Researcher: The binder covers a mostly helical patch of an acylphosphatase from Spirochaetota, along with some adjoining loop residues.

The target's sequence is: MPGSDEPRETAFLALVRGRVQGVGFRYEARSFARALGIRGWIMNLSDGGVETFAEGPQPAILRYQAWLRQGPPGAKVESVDITERAPKGTHTTFTIE

The starting design, a 79-residue minibinder, is: MSYEERVEALRRAVEEFIEEARRSGRFDESAYSRIMRGLAPLIAELRERGAERELERLLEALDYFLAFQAAWKEAEANR

Here is the predicted structure of the unmutated complex.
Amino acid sequence: MPGSDEPRETAFLALVRGRVQGVGFRYEARSFARALGIRGWIMNLSDGGVETFAEGPQPAILRYQAWLRQGPPGAKVESVDITERAPKGTHTTFTIE
Amino acid sequence: MSYEERVEALRRAVEEFIEEARRSGRFDESAYSRIMRGLAPLIAELRERGAERELERLLEALDYFLAFQAAWKEAEANR
């Protein structure tokens, strides 16, 4: 059966709170996500937070989630609220929205 | 510099960061982020080039670094 040793595709939506806008968060997240083969998006929210959707192989997704807890230099991440999602399979790359 | 040399340099940076954090009892978040930022472009290059052995060694360092950070945050929360 294909996939018995292959990474499963997983997905999540996350809300990132703290000093996370104006510090290059979205640009560095896109760089990291693309490097790992993750697809999805990241966007600033009007309340000062950041929202991201990501789908990809489970090891890559876990690495991205761990990165979100730190962010780039200058960021102060206070919380990351992660909600699991089923992979959509509709994204072909990772974009800033 | 060869991919192997670049991978080794980043692996060494991870090790040195971890040793310093353990020695000092402090987690330098800016240094952590800078090392992560150095890892991303090399991972992308290695994936694009199909340099699988070098990529695996670099991802091992990334996993160790991320695991160290997670353990550090957990220890802080439990104090």
């Amino acid at each position: 059966m294909p996939g018995s040793d292959e990474p499963r595709e997983t997905a999540f939506l996350a809300l990132v709170r703290g000093r996370v806008q104006g510090v290059g968060f979205r640009y560095e997240a896109r760089s990291f996500a693309r490097a790992l083969g993750i697809r999805g998006w990241i966007m600033n929210l009007s309340d000062g937070g950041v929202e991201t959707f990501a789908e990809g192989p489970q090891p890559a997704i876990l690495r991205y989630q761990a990165w979100l807890r730190q962010g780039p230099p200058g960021a102060k991440v206070e919380s990351v609220d992660i909600t699991e999602r089923a992979p959509k399979g509709t994204h072909t790359t990772f974009t800033i929205e | 510099m060869s991919y192997e040399e670049r991978v080794e340099a980043l692996r060494r940076a991870v090790e040195e960061f971890i040793e310093e954090a353990r020695r000092s009892g402090r987690f330098d978040e800016s240094a952590y982020s800078r090392i992560m930022r150095g890892l991303a472009p090399l991972i992308a290059e290695l994936r694009e080039r199909g340099a699988e052995r070098e990529l695996e060694r670099l991802l091992e360092a990334l996993d160790y670094f991320l695991a160290f950070q997670a353990a550090w945050k957990e220890a802080e929360a439990n104090r």

What kind of evidence do we have?

Modeller: The structures and outcomes all come from a structure prediction model, and none of them is a measurement.

Researcher: The first trial changes the binder's glutamate 29 to valine, in helix 2. The glutamate only grazes the target's Gln70. What happens?

Modeller: Predicted binding is stronger, and the mutation is carried forward. Val29 rests against the target's Pro73, whose nonpolar ring probably suits a small hydrophobic neighbour better than a charged one.

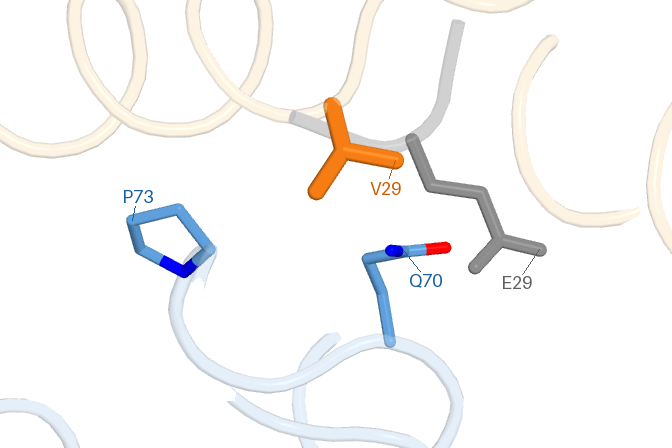
Glutamate 29 to valine, with the old side chain gray, the new one orange, and the target's Gln70 and Pro73 blue. Only one of the repeated predictions is pictured each time, with dashes for its possible hydrogen bonds; some don't hold up in repeat predictions, and the text doesn't count them.

Researcher: In binder helix 3, Leu66 lies against the target's Arg63 and Ala66. What about leucine 66 to glutamate?

Modeller: By the model, this is far less likely to bind than the best design so far. No reliable pose emerges, perhaps because burying a carboxylate in place of a hydrocarbon is costly.

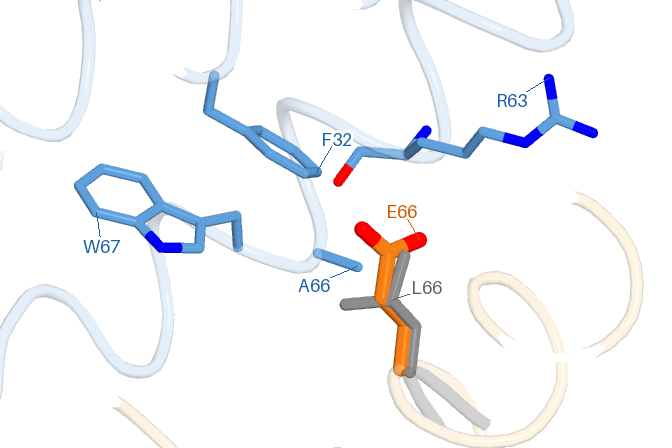
Leucine 66 to glutamate, laid onto the earlier pose beside the target's Phe32, Arg63, Ala66 and Trp67.

Researcher: Further along helix 3, Lys73 brushes the target's Arg69, Gln70 and Val77. How does lysine 73 to tyrosine fare?

Modeller: It is predicted to bind more weakly, so lysine stays. The tyrosine keeps only a faint contact with the target's Arg69. Such marginal contacts do not really explain the drop.

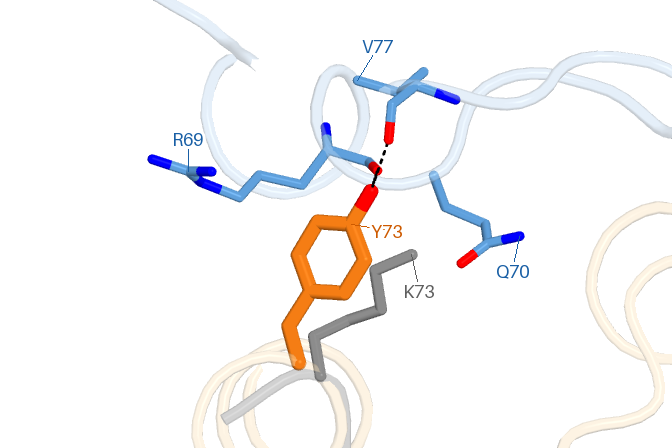
Lysine 73 to tyrosine, with the target's Arg69, Gln70 and Val77.

Researcher: The binder's Asp63, in helix 3, forms a salt bridge with the target's Arg63. What does aspartate 63 to tryptophan do?

Modeller: Predicted binding is much weaker. The ring reaches the target's Phe32, Leu36 and Arg63, but the binder shifts, and its Met36 leaves that phenylalanine. The added packing apparently cannot make up for the lost charge pair and the rearrangement.

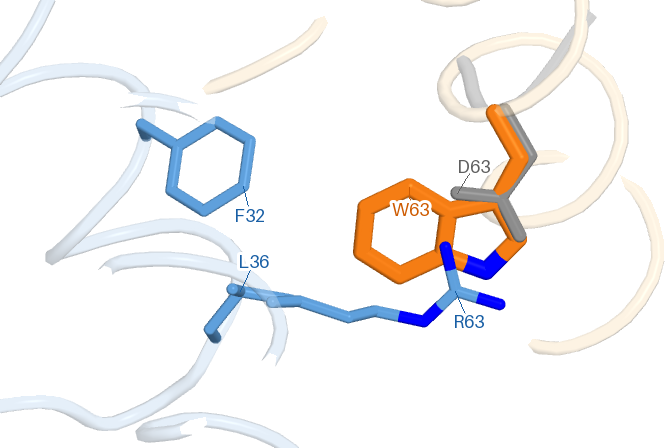
Aspartate 63 to tryptophan, with the old binder laid onto the new pose beside the target's Phe32, Leu36 and Arg63.

Researcher: Leu59, in binder helix 3, also leans on the target's Arg63. What follows from leucine 59 to serine?

Modeller: The mutation is predicted to be strongly deleterious, and the model cannot place the binder with confidence. Serine is probably too short and polar to cover the hydrocarbon stretch of the arginine.

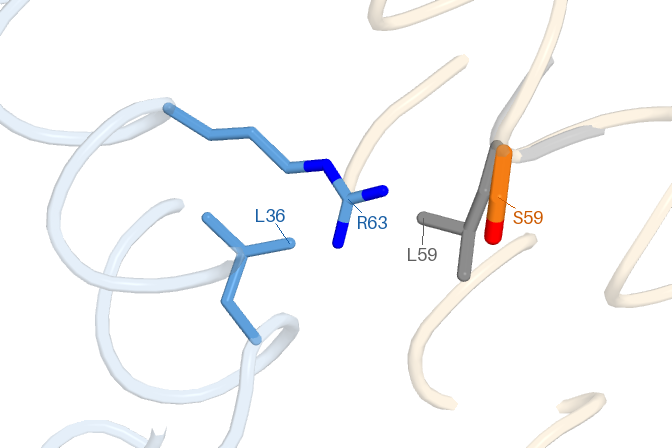
Leucine 59 to serine, laid onto the earlier pose near the target's Leu36 and Arg63.

Researcher: In helix 2, the binder's Arg37 makes a salt bridge to the target's Glu28. What about arginine 37 to histidine?

Modeller: It is predicted to be about neutral, and the best design so far keeps arginine. His37 has no steady partner, while the binder's Lys73 gains a hydrogen bond to the backbone of the target's Gln70. The bridge may contribute little, or changes elsewhere may offset its loss.

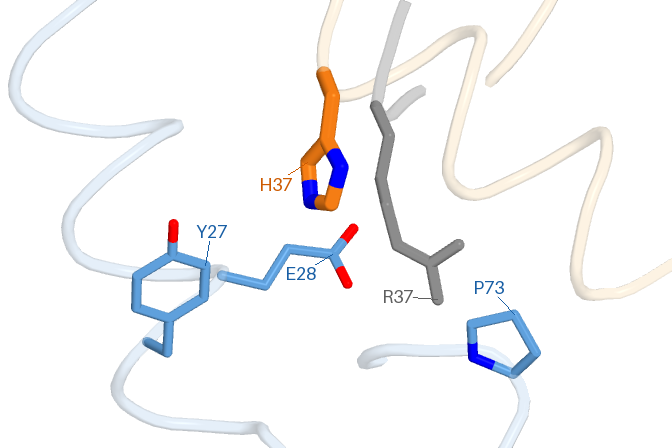
Arginine 37 to histidine, with the target's Tyr27, Glu28 and Pro73.

Researcher: Suppose we change the binder's leucine 59 to glutamate, where the leucine meets the target's Arg63?

Modeller: Binding becomes far less likely, by the model, with no dependable pose. One might expect an acid to pair with the arginine, but this position seems to need nonpolar packing more than an opposite charge.

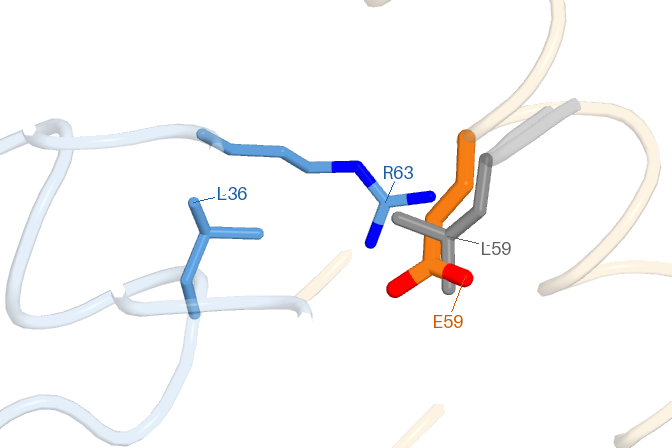
Leucine 59 to glutamate, with the target's Leu36 and Arg63.

Researcher: And leucine 59 to tyrosine, at that same contact with the target's Arg63?

Modeller: Predicted binding is weaker. Tyr59 lies against the target's Leu36 and Arg63, but the binder moves, and its Ser33 and Arg37 lose their contacts with the target's Pro73 and Glu28. The ring probably supplies useful packing in a shape that fits less well.

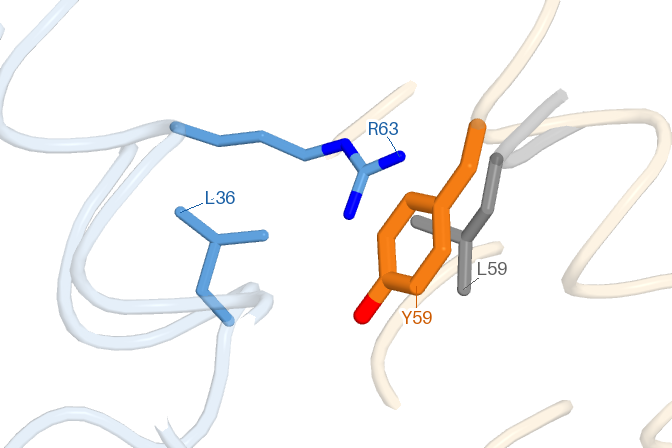
Leucine 59 to tyrosine, beside the target's Leu36 and Arg63.

Researcher: In the best design so far, Ile43 of helix 2 sits against the target's Leu36. What does isoleucine 43 to lysine give?

Modeller: The variant is much less likely to bind, by the model, and has no trustworthy placement. The likely cause is a charged group intruding where two hydrophobic side chains meet.

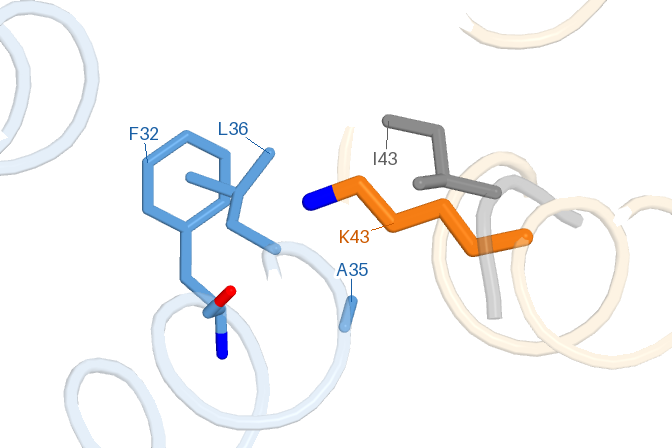
Isoleucine 43 to lysine, laid onto the earlier pose by the target's Phe32, Ala35 and Leu36.

Researcher: One turn along, the binder's Arg47 only skims the target's Ala35, Leu36 and Gly37. How about arginine 47 to asparagine?

Modeller: It is predicted to bind far more weakly. Asn47 retains just a light touch on the target's Ala35, and the binder's Tyr32 loses the target's Gln70. Arginine's reach may matter, though these faint contacts do not account for so large an effect.

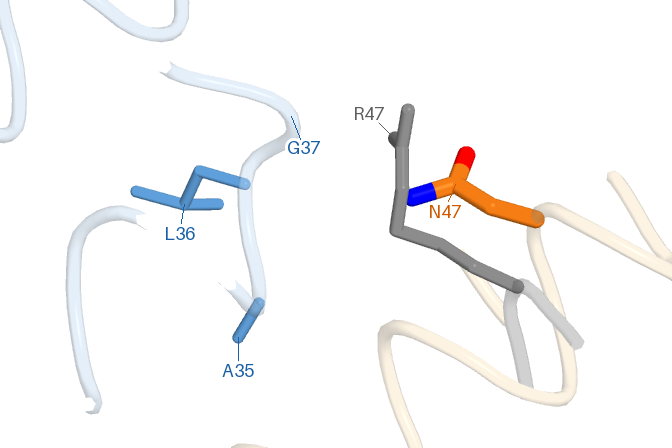
Arginine 47 to asparagine, with the target's Ala35, Leu36 and Gly37.

Researcher: What if the binder's contact with the target's Arg63 changes through leucine 59 to tryptophan?

Modeller: That is predicted to be deleterious, so leucine remains. Trp59 touches the target's Leu36, Ala60 and Arg63, and the pose shifts much as with tyrosine. Both aromatics do less harm than serine or glutamate, suggesting that nonpolar surface matters most here and size comes second.

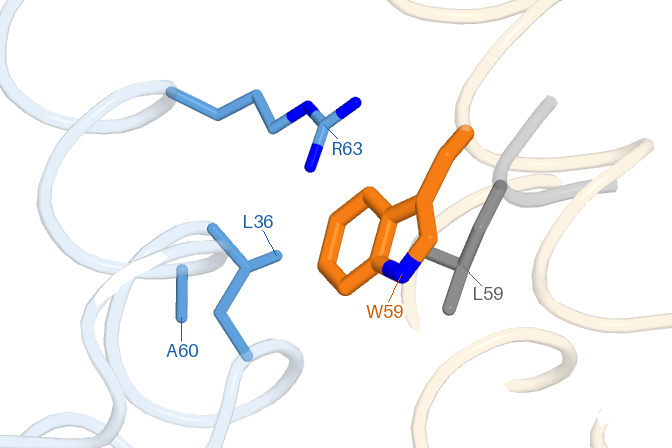
Leucine 59 to tryptophan, with the target's Leu36, Ala60 and Arg63.

Researcher: Take the binder's aspartate 63 to valine, at the salt bridge with the target's Arg63. What is the result?

Modeller: The model makes binding far less likely and finds no convincing pose. Since both a small and a large hydrophobic replacement fare badly, the aspartate's charge is probably what counts.

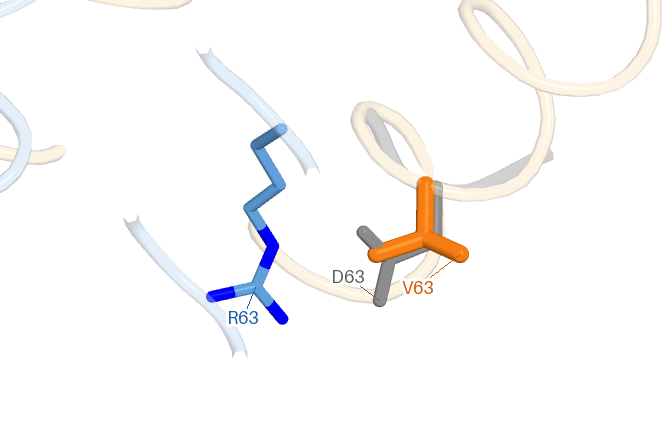
Aspartate 63 to valine, laid onto the earlier pose next to the target's Arg63.

Researcher: The binder's Leu66 rests on the target's Arg63 and Ala66. What does leucine 66 to isoleucine do?

Modeller: It is predicted to bind more tightly, and joins Val29 in the best design so far. Ile66 contacts the target's Phe32, Ala66 and Trp67. The pose shifts: the binder's Phe27 meets the target's Pro73, and its Tyr32 hydrogen-bonds to the target's Glu28, while its Arg37 loses the salt bridge. Branching nearer the backbone may fit this aromatic patch better while keeping the position hydrophobic.

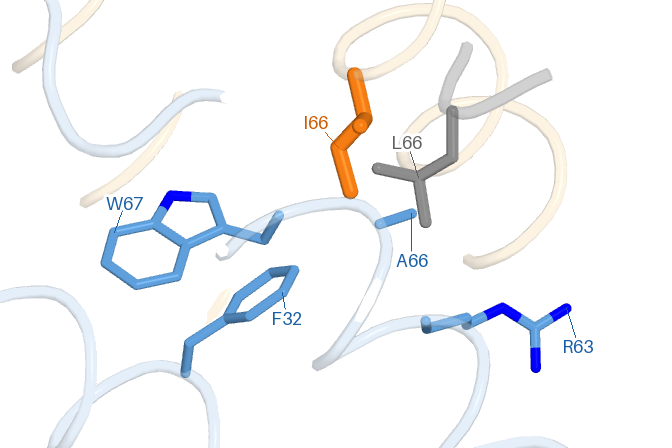
Leucine 66 to isoleucine, with the target's Phe32, Arg63, Ala66 and Trp67.

Researcher: In this pose, the binder's Arg47 hydrogen-bonds to the backbone of the target's Arg34 and Ala35 and lies along Leu36. What about arginine 47 to alanine?

Modeller: The predicted effect is strongly deleterious, leaving the binder's position uncertain. A methyl group cannot make those hydrogen bonds and, like asparagine, probably lacks the length this site needs.

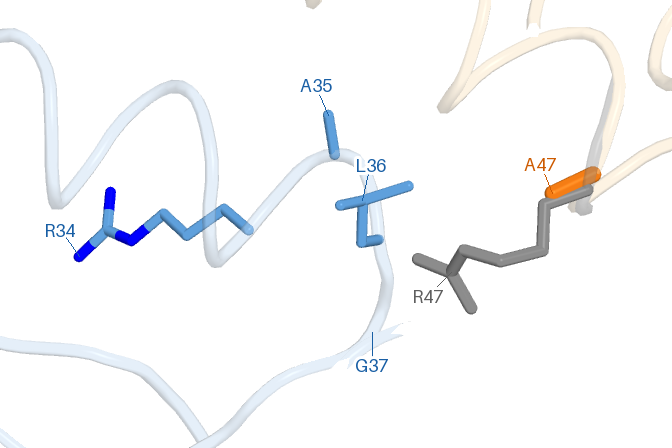
Arginine 47 to alanine, with the target's Arg34, Ala35, Leu36 and Gly37.

Researcher: Ala70, in binder helix 3, sits against the target's Gln70. How does alanine 70 to asparagine turn out?

Modeller: Predicted binding is far weaker. Asn70 gains a hydrogen bond to the target's Arg69, but the binder moves, separating its Phe27 from the target's Pro73 and its Tyr32 from the target's Glu28. Alanine's small size may allow a close approach that asparagine prevents.

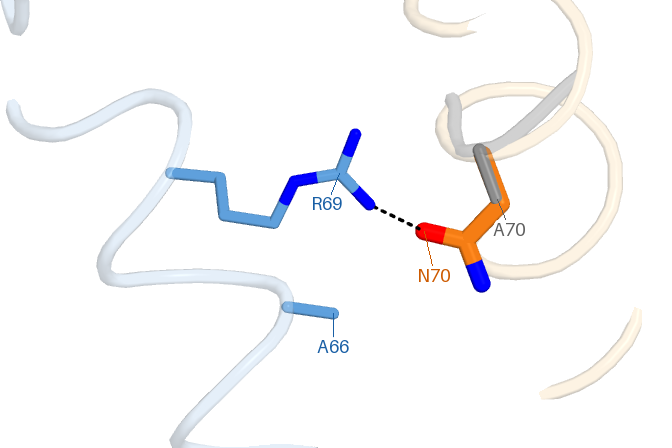
Alanine 70 to asparagine, with the old binder laid onto the new pose near the target's Ala66 and Arg69.

Researcher: Ala40, in binder helix 2, lightly touches the target's Ser31 and Ala35. What comes of alanine 40 to leucine?

Modeller: Predicted binding is far stronger, and the mutation is kept. Leu40 nestles against the target's Ser31, Phe32 and Ala35, although the binder's Met36 loses contact with the target's Glu28. The leucine probably fills space that alanine leaves open, burying more nonpolar surface.

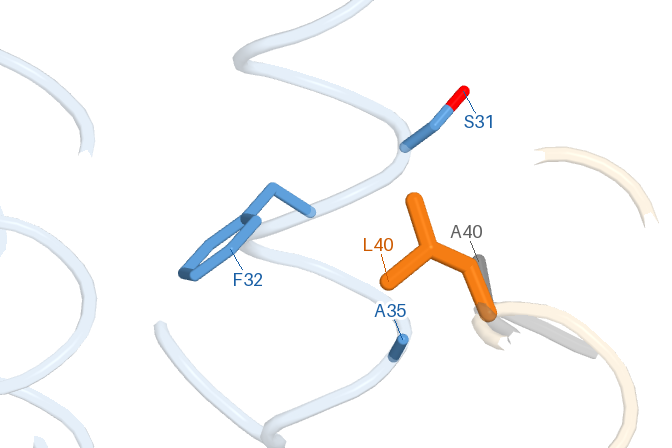
Alanine 40 to leucine, with the target's Ser31, Phe32 and Ala35.

Researcher: Leu62, in binder helix 3, presses on the target's Phe32. And leucine 62 to proline?

Modeller: By the model, it is far less likely to bind, and no pose is well supported. Proline lacks the backbone hydrogen a helix relies on, so it probably distorts helix 3 as well as removing the leucine's packing.

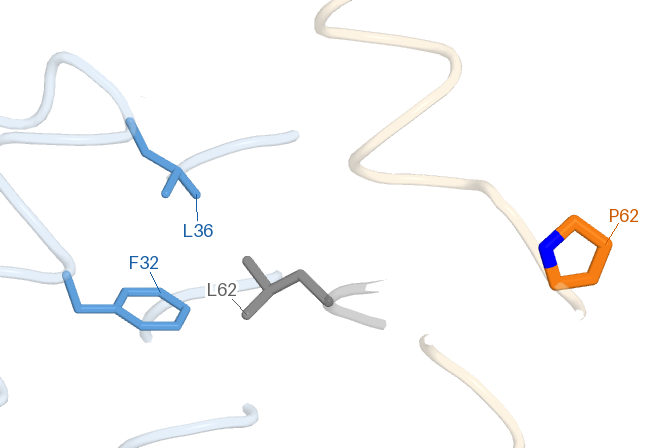
Leucine 62 to proline, laid onto the earlier pose beside the target's Phe32 and Leu36.

Researcher: Which design ranks best overall?

Modeller: The one combining glutamate 29 to valine, leucine 66 to isoleucine and alanine 40 to leucine. Its predicted binding is far stronger than the starting design's, and its interface is modelled with confidence.

Its sequence is: MSYEERVEALRRAVEEFIEEARRSGRFDVSAYSRIMRGLLPLIAELRERGAERELERLLEALDYFIAFQAAWKEAEANR

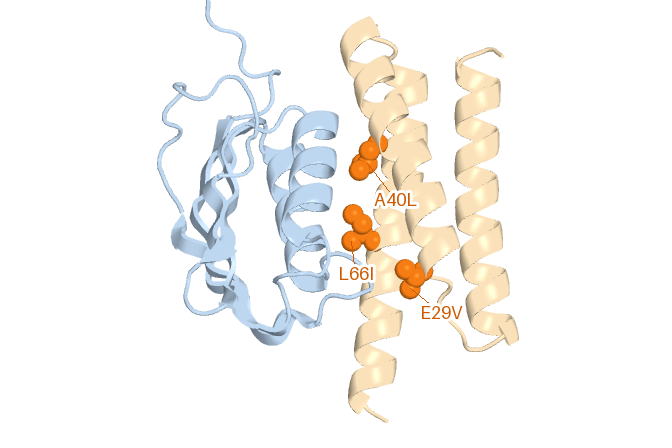
The whole final complex, with the target pale blue, the binder pale orange, and side chains that differ from the start as orange spheres.

Researcher: So what does this target want from a binder?

Modeller: The predictions favor a hydrophobic centre over the target's Phe32, Ala35 and Trp67, supplied by the binder's Leu40, Ile43, Leu62 and Ile66. At the edge, they prefer valine to glutamate at binder position 29, against the target's Pro73.

They also favor holding the target's Arg63 in two ways, with the binder's Leu59 for packing and its Asp63 for charge. Binder position 47 does best with a long arginine near the target's Leu36, and position 70 with a small alanine. Lysine is preferred to tyrosine at 73, where in the final design it hydrogen-bonds to the target's backbone at Gln70, Pro72 and Ala75. The salt bridge from binder position 37 appears dispensable.

On the binder, the predictions argue against charges at 43, 59 and 66, serine or bulky rings at 59, hydrophobic replacements at 63, shorter side chains at 47 and proline within helix 3. An added contact is not enough in itself, since several variants gain one while the pose shifts and predicted binding weakens.